# Designing a minibinder for an Actinomycetes MerR regulator

The target was a DNA-binding MerR transcriptional regulator from Actinomycetes.

Target sequence: MRIGELAERAGVSTKAVRYYESLGLLSAPRLENGYRDFDDRDVSLVREINGLVALGVRAEQARPFVECLVAGNERGHDCPESLEAYRAALAELDSSIEELTRRRAALAELLERASGCSTCGAA

Starting minibinder: PLFIPRSLLLRYADQLERFAAEFERERRRRRGDDDDDDDDDDDAFFIAAHEYFRENFENPRDARRGMNLIDVLIAQGVDSPESMIAAMRALA

Computed backbone of the complex, before any changes:
């Protein structure tokens, strides 16, 4: 299939597909006419990369997932090398949660002082 | 990008705008004749922009969040340096 159909099936822009290819995350055989020919496995691969990006994994950090799938594994997270990207994304999310938790506590303290209401902060 | 402060979003846009100007000057110098294939150049720009953020934000977390934002916006259909800068400013 051509890049336009690949992008449509994967639910991304053609720009995203070209970008992932430029990063070396996609590899398609060239036909005799020089055009790249993508297949259904490429659709699944682009969906995996895009799903990881949506979760906070940088596109380049999806390389271990790509290599795992190209090696014949059923899922990109079946290989140990892929798990570090999950851990890194989780660490970033944990940092954000901690920051928001501190903000909430600070605001709750201000509200309690201003109102003098012990039940306002006792949920 | 729910948790990126407005001021940081504006810094990403400003840094990306500065880098885009530098990248365009270097591209024109290398090629001499402007027969642009701008899709390929835009991909190279976005790849280089990741390293530019790594070099220009002292807080590594700020650099990583900016690099991820670039990837997210590309996945959503942002396709040029100009539209990327505008998208970041609109989010702020």
């Amino acid at each position: 299939m051509r890049i336009g159909e690949l992008a449509e099936r994967a639910g991304v822009s053609t720009k995203a597909v070209r970008y992932y290819e430029s990063l070396g995350l996609l590899s398609a055989p060239r036909l005799e006419n020089g055009y790249r020919d993508f297949d259904d496995r490429d659709v699944s691969l682009v969906r995996e990369i895009n799903g990881l990006v949506a979760l906070g994994v940088r596109a380049e950090q999806a390389r271990p997932f790509v290599e795992c799938l190209v090696a014949g594994n059923e899922r990109g997270h079946d290989c140990p090398e892929s798990l570090e990207a999950y851990r890194a994304a989780l660490a970033e999310l944990d940092s954000s949660i901690e920051e928001l938790t501190r903000r909430r506590a600070a605001l709750a303290e201000l509200l309690e002082r201003a109102s003098g209401c012990s039940t306002c902060g006792a949920a | 990008p729910l948790f990126i402060p407005r001021s940081l979003l504006l810094r990403y846009a400003d840094q990306l705008e500065r880098f885009a100007a530098e990248f365009e000057r270097e591209r024109r110098r290398r090629r001499g004749d402007d027969d642009d294939d701008d899709d390929d150049d835009d991909d190279a720009f976005f790849i280089a922009a990741h390293e530019y953020f790594r070099e220009n934000f002292e807080n590594p977390r700020d650099a990583r969040r900016g690099m991820n934002l670039i990837d997210v916006l590309i996945a959503q259909g942002v396709d040029s340096p100009e539209s990327m800068i505008a998208a970041m400013r609109a989010l702020a």

All structures and binding outcomes here were computed, and none was measured.

## Helix 3 and the N-terminal loop

Against the starting design, the first incumbent, the Ile70Leu variant lost on predicted affinity. Ile70, in the binder's helix 3, had no steady target contact, yet the variant could not be placed reliably on the target. The contacts did not explain this.

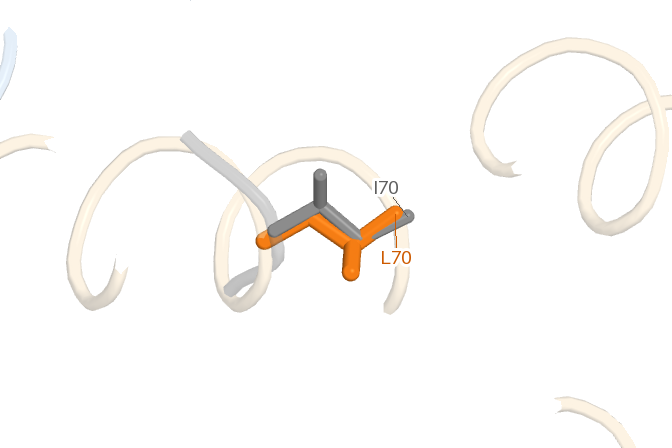
Ile70Leu, with no target residue close enough to draw; close-ups show old side chains in gray, new ones in orange and target residues in blue. Only one of the repeated predictions is pictured each time, with dashes for its possible hydrogen bonds; the text counts only contacts that most of the models share.

For the Arg61Lys variant, predicted binding deteriorated. From helix 3, Arg61 had formed salt bridges with target Glu92 and Glu99, hydrogen-bonded to Ser96 and rested against Ser95. Lysine kept the charge but gave no dependable pose, suggesting that arginine's reach or broad, flat end mattered.

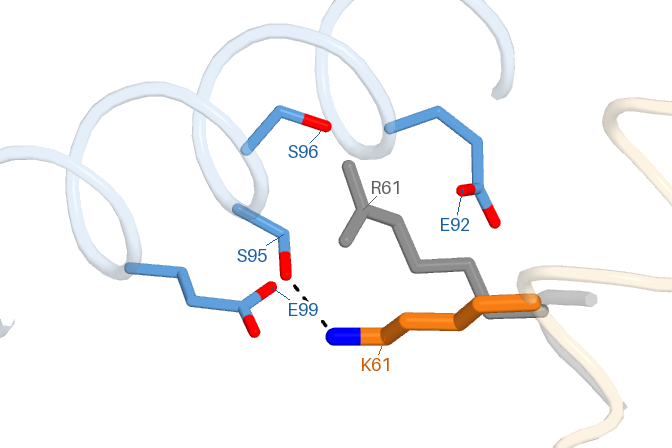
Arg61Lys beside target Glu92, Ser95, Ser96 and Glu99.

Phe3Lys hurt predicted binding badly. In the N-terminal loop, Phe3 had lain against target Leu100, and with lysine the binding mode became uncertain. A charged group was probably a poor partner for that hydrophobic spot.

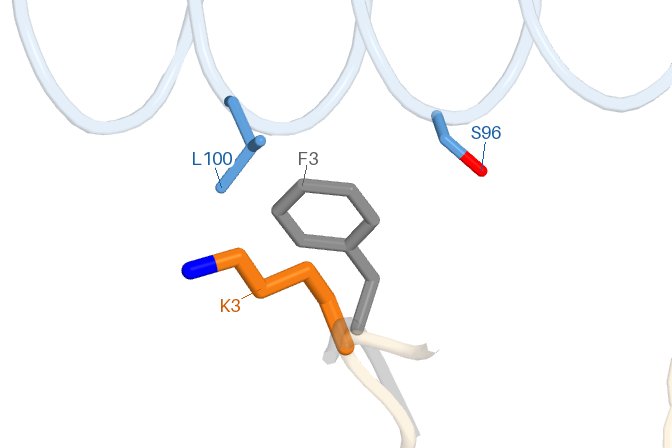
Phe3Lys laid onto the earlier design's pose, with target Ser96 and Leu100.

With Arg61Tyr, the binder was predicted to grip the target about as well as the incumbent. Tyrosine gave up the salt bridges but packed against target Ser96, Glu99, Leu100 and Arg103, while binder Asp62 paired with Arg103. These contacts may have compensated, so positive charge was not essential here. Arg61 stayed.

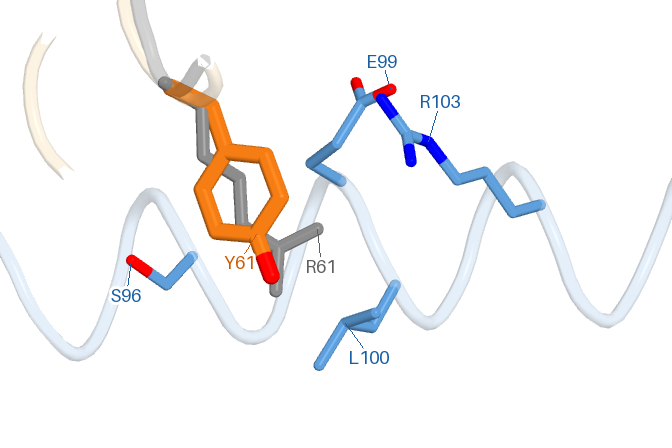
Arg61Tyr with target Ser96, Glu99, Leu100 and Arg103, the old binder laid onto the new pose.

## The Tyr19 patch and the acidic helix

Against the incumbent, the His50Gln variant won on predicted affinity and took its place. Both side chains hydrogen-bonded from helix 2 to target Tyr19. Elsewhere, binder Arg54 gained a salt bridge to target Glu60, and binder Arg65 one to target Glu92. The more flexible glutamine perhaps preserved its bond while letting the helices settle differently.

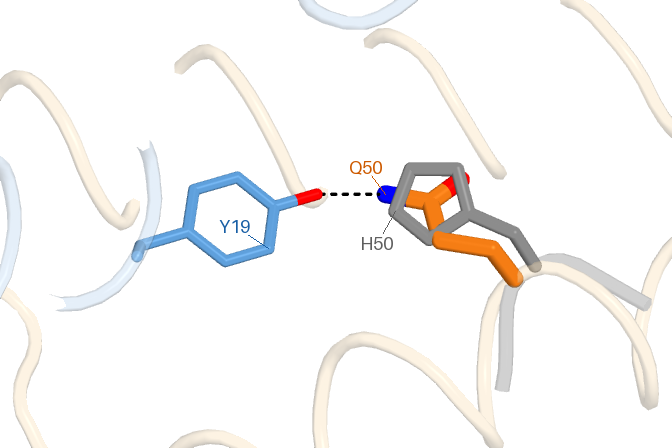
His50Gln beside target Tyr19.

For the Arg65Val variant, modelled binding deteriorated sharply. In the new incumbent, Arg65 of helix 3 lay against target Glu92 and formed salt bridges with it and Glu99. Valine left no trustworthy pose. It is short, uncharged and poorly suited to helices, and any of these could have contributed.

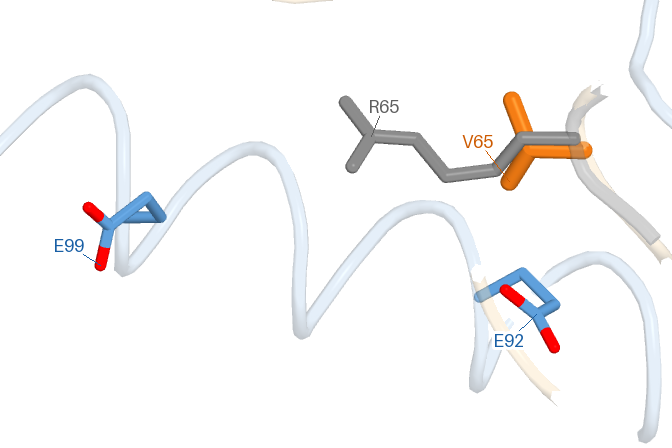
Arg65Val near target Glu92 and Glu99.

Ile47Gln hurt predicted binding. Ile47, in helix 2, had covered target Tyr19, Ser22 and Leu23. Glutamine still touched Leu23 and hydrogen-bonded to Ser22, including its backbone, but no longer packed against Tyr19. The new bonds apparently did not repay the lost nonpolar contact, perhaps because polar groups must shed water to form them.

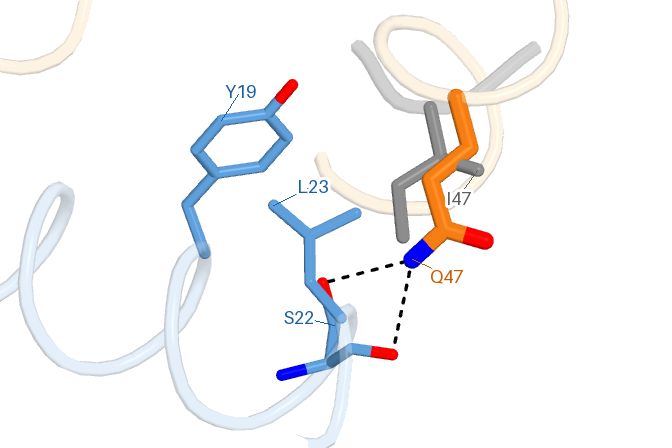
Ile47Gln with target Tyr19, Ser22 and Leu23.

With Ile47Val + Phe57Asn, the binder was predicted to grip better, and both changes were carried forward. Valine kept isoleucine's contacts with target Tyr19, Ser22 and Leu23 using a smaller nonpolar side chain. Binder position 57, in a loop, made no steady target contact before or after. Neither change was tested alone, so neither could be credited.

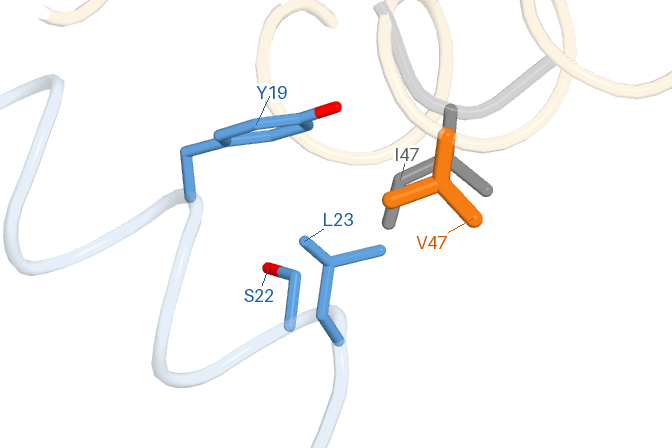
Ile47Val with target Tyr19, Ser22 and Leu23.

## The Gly56 loop and its surroundings

Against the incumbent, the Arg64Tyr variant lost on computed affinity. Arg64, in helix 3, had hydrogen-bonded to the backbone of target Gly56 and touched Arg58 and Ala88. Tyrosine kept that bond and the Arg58 contact but traded Ala88 for Glu92, and binder Arg54 lost its salt bridge to target Glu60. The rigid ring may have nudged the binder out of position.

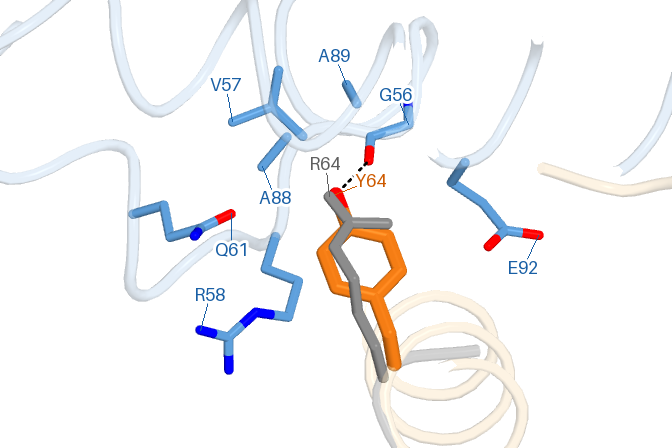
Arg64Tyr near target Gly56, Arg58, Ala88 and Glu92.

For the Gln50Arg + Ala75Leu variant, predicted binding deteriorated greatly. Gln50 had hydrogen-bonded to target Tyr19, while Ala75 in helix 3 only grazed target Tyr20, Asn50 and Val53. No reliable pose emerged. Both replacements were larger, making crowding plausible, but either could have been responsible.

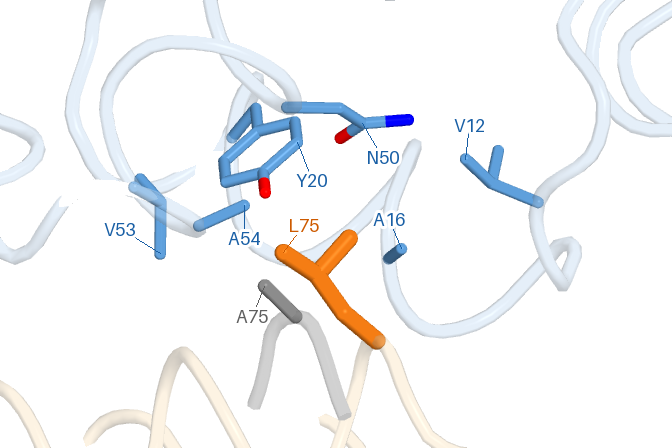
Ala75Leu near target Ala16, Tyr20, Asn50 and Val53.

Asn68Leu helped predicted binding, and this variant became the incumbent. Both side chains lay against target Gly56 and Arg58 from helix 3. Leucine probably suited a site offering packing rather than hydrogen bonds, and it also favors helices more than asparagine does. The gain came even though binder Arg65 lost its salt bridge to target Glu92.

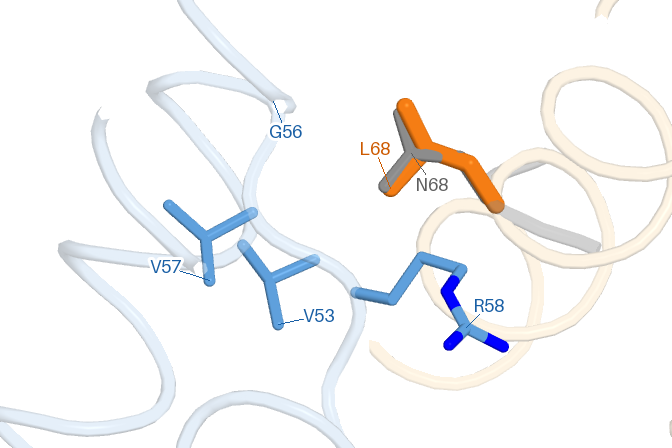
Asn68Leu beside target Val53, Gly56, Val57 and Arg58.

With Arg64Ala, the modelled grip was about the same, and Arg64 stayed. Alanine barely reached target Arg58 and gave up the bond to Gly56 and the contact with Ala88. It also removed a positive charge close to Arg58, so relief from repulsion may have offset those losses.

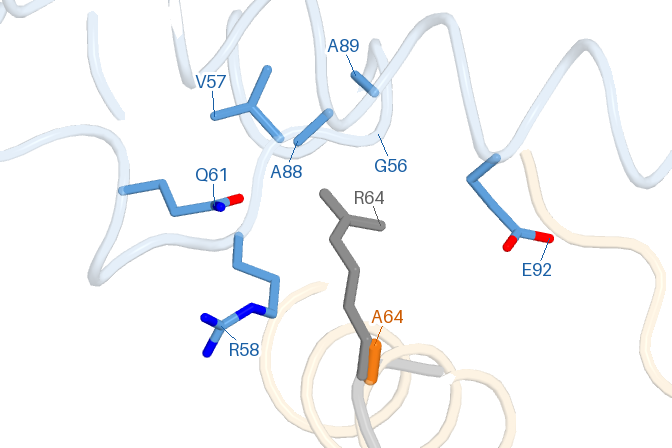
Arg64Ala near target Gly56, Arg58 and Ala88.

## The flanks of the interface

Against the incumbent, the Tyr12Phe variant tied on predicted affinity and was not kept. Neither residue made steady target contact from helix 1. Binder Phe3 shifted from target Glu99 to Ser96, and binder Arg65 regained its salt bridge to target Glu92, with no evident net benefit.

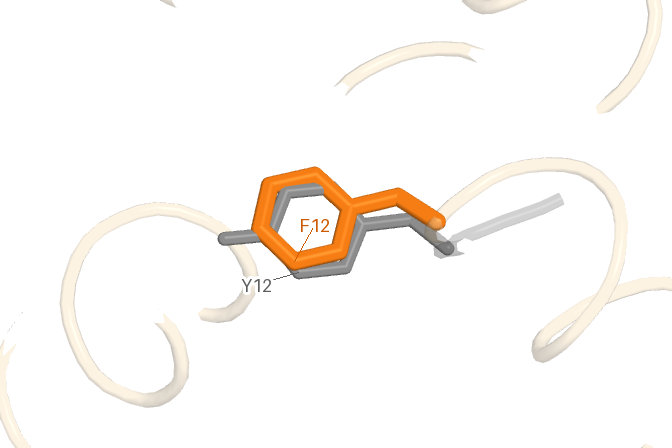
Tyr12Phe, with no target residue close enough to draw.

For the Asp43Val variant, predicted binding improved, making it the incumbent. Asp43, in helix 2, had formed a salt bridge with target Lys15 and touched Arg18. Valine packed against both, while binder Asp42 took over the salt bridge and binder Asp79 gained a backbone hydrogen bond to Lys15. Lysine and arginine have long nonpolar stems, so the binder probably gained packing while still satisfying the charge.

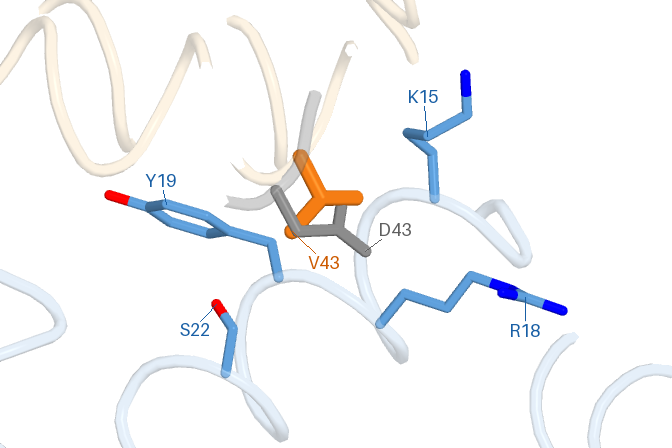
Asp43Val with target Lys15, Arg18, Tyr19 and Ser22.

Phe3Leu + Asp42Glu left predicted binding about unchanged, and neither was kept. Leucine retained the contact with target Leu100 but not Arg103, while glutamate, in helix 2, preserved the packing and salt bridge with target Lys15. Some polar contacts disappeared elsewhere, including binder Asp40's with target Arg18. Each change conserved its side chain's character, which may explain the tolerance, though opposing effects could have cancelled.

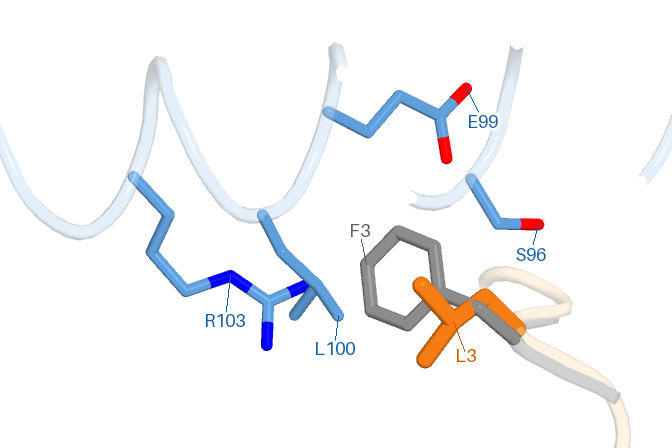
Phe3Leu near target Ser96, Glu99, Leu100 and Arg103.

With Phe46Trp, the binder was predicted to grip worse. Both side chains packed against target Tyr19 from helix 2, but binder Asp71 lost its contact with target Val53. The larger ring system may have disturbed the neighboring fit.

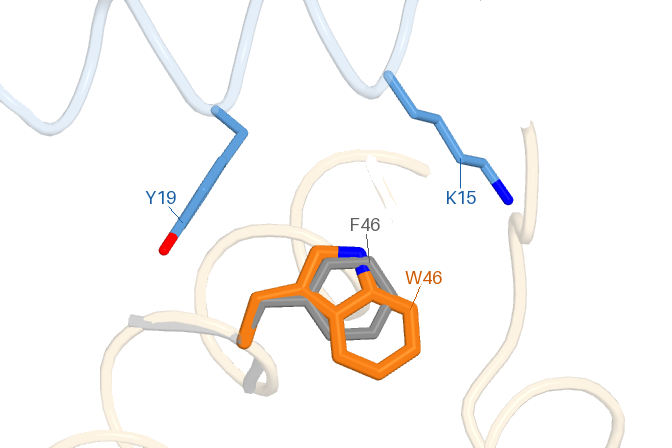
Phe46Trp beside target Lys15 and Tyr19.

Against the incumbent, the Phe46Tyr variant tied on modelled affinity, and Phe46 stayed. Tyrosine also rested on target Tyr19, while binder Asp79 exchanged its backbone bond to target Lys15 for a salt bridge and gained a hydrogen bond to target Ser13. The site seemed to accept a single ring, with or without a hydroxyl.

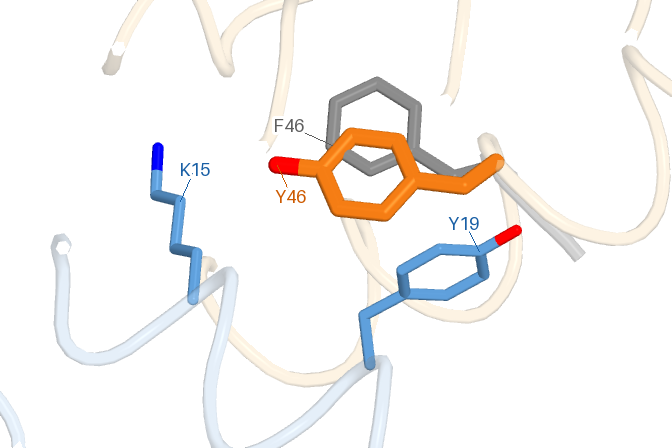
Phe46Tyr beside target Lys15 and Tyr19.

For the Arg65Leu variant, predicted binding deteriorated. Arg65 now only packed against target Glu92, as did leucine, but binder Arg61 lost its hydrogen bond to target Ser96. Together with the valine result, this suggested that a positive charge near the target's glutamates helped even without a steady salt bridge.

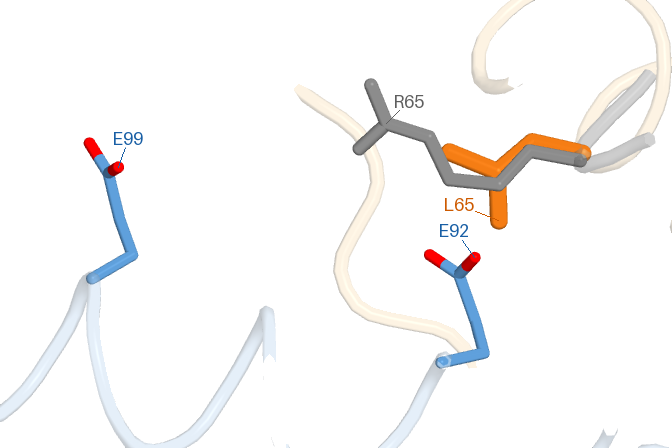
Arg65Leu near target Glu92 and Glu99.

## What the target wants from a binder

The best design carried Asp43Val + Ile47Val + His50Gln + Phe57Asn + Asn68Leu. It was predicted to bind far better than the start, through a confidently modelled interface.

Final minibinder: PLFIPRSLLLRYADQLERFAAEFERERRRRRGDDDDDDDDDDVAFFVAAQEYFRENNENPRDARRGMLLIDVLIAQGVDSPESMIAAMRALA

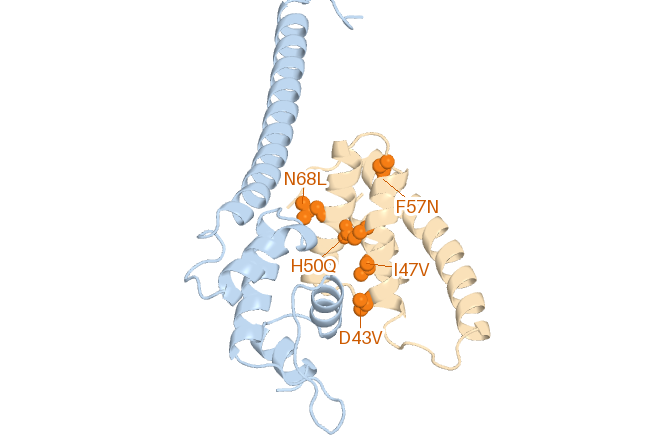
The final complex, with the target pale blue, the binder pale orange and side chains that differ from the start as orange spheres.

The predictions favored surrounding target Tyr19 with a single aromatic ring at binder position 46, a compact nonpolar residue at 47 and glutamine at 50. Binder Asp71 and Ile74 also met Tyr19, and Val72 touched target Val53, though none of these was varied. At target Lys15 and Arg18, the predictions favored valine at binder position 43 with acidic residues nearby, and against target Gly56 and Arg58, leucine at 68.

Along the target's acidic helix, they favored arginine at binder position 65, arginine or tyrosine at 61, and a hydrophobic residue at 3 to meet target Leu100. Binder position 64 accepted arginine or alanine.

The predictions argued against lysine at binder positions 3 and 61, valine or leucine at 65, glutamine at 47, tryptophan at 46, tyrosine at 64, and enlarging 50 and 75 together. Even leucine for isoleucine at 70 was disfavored, so a lack of target contacts did not make a position safe to change.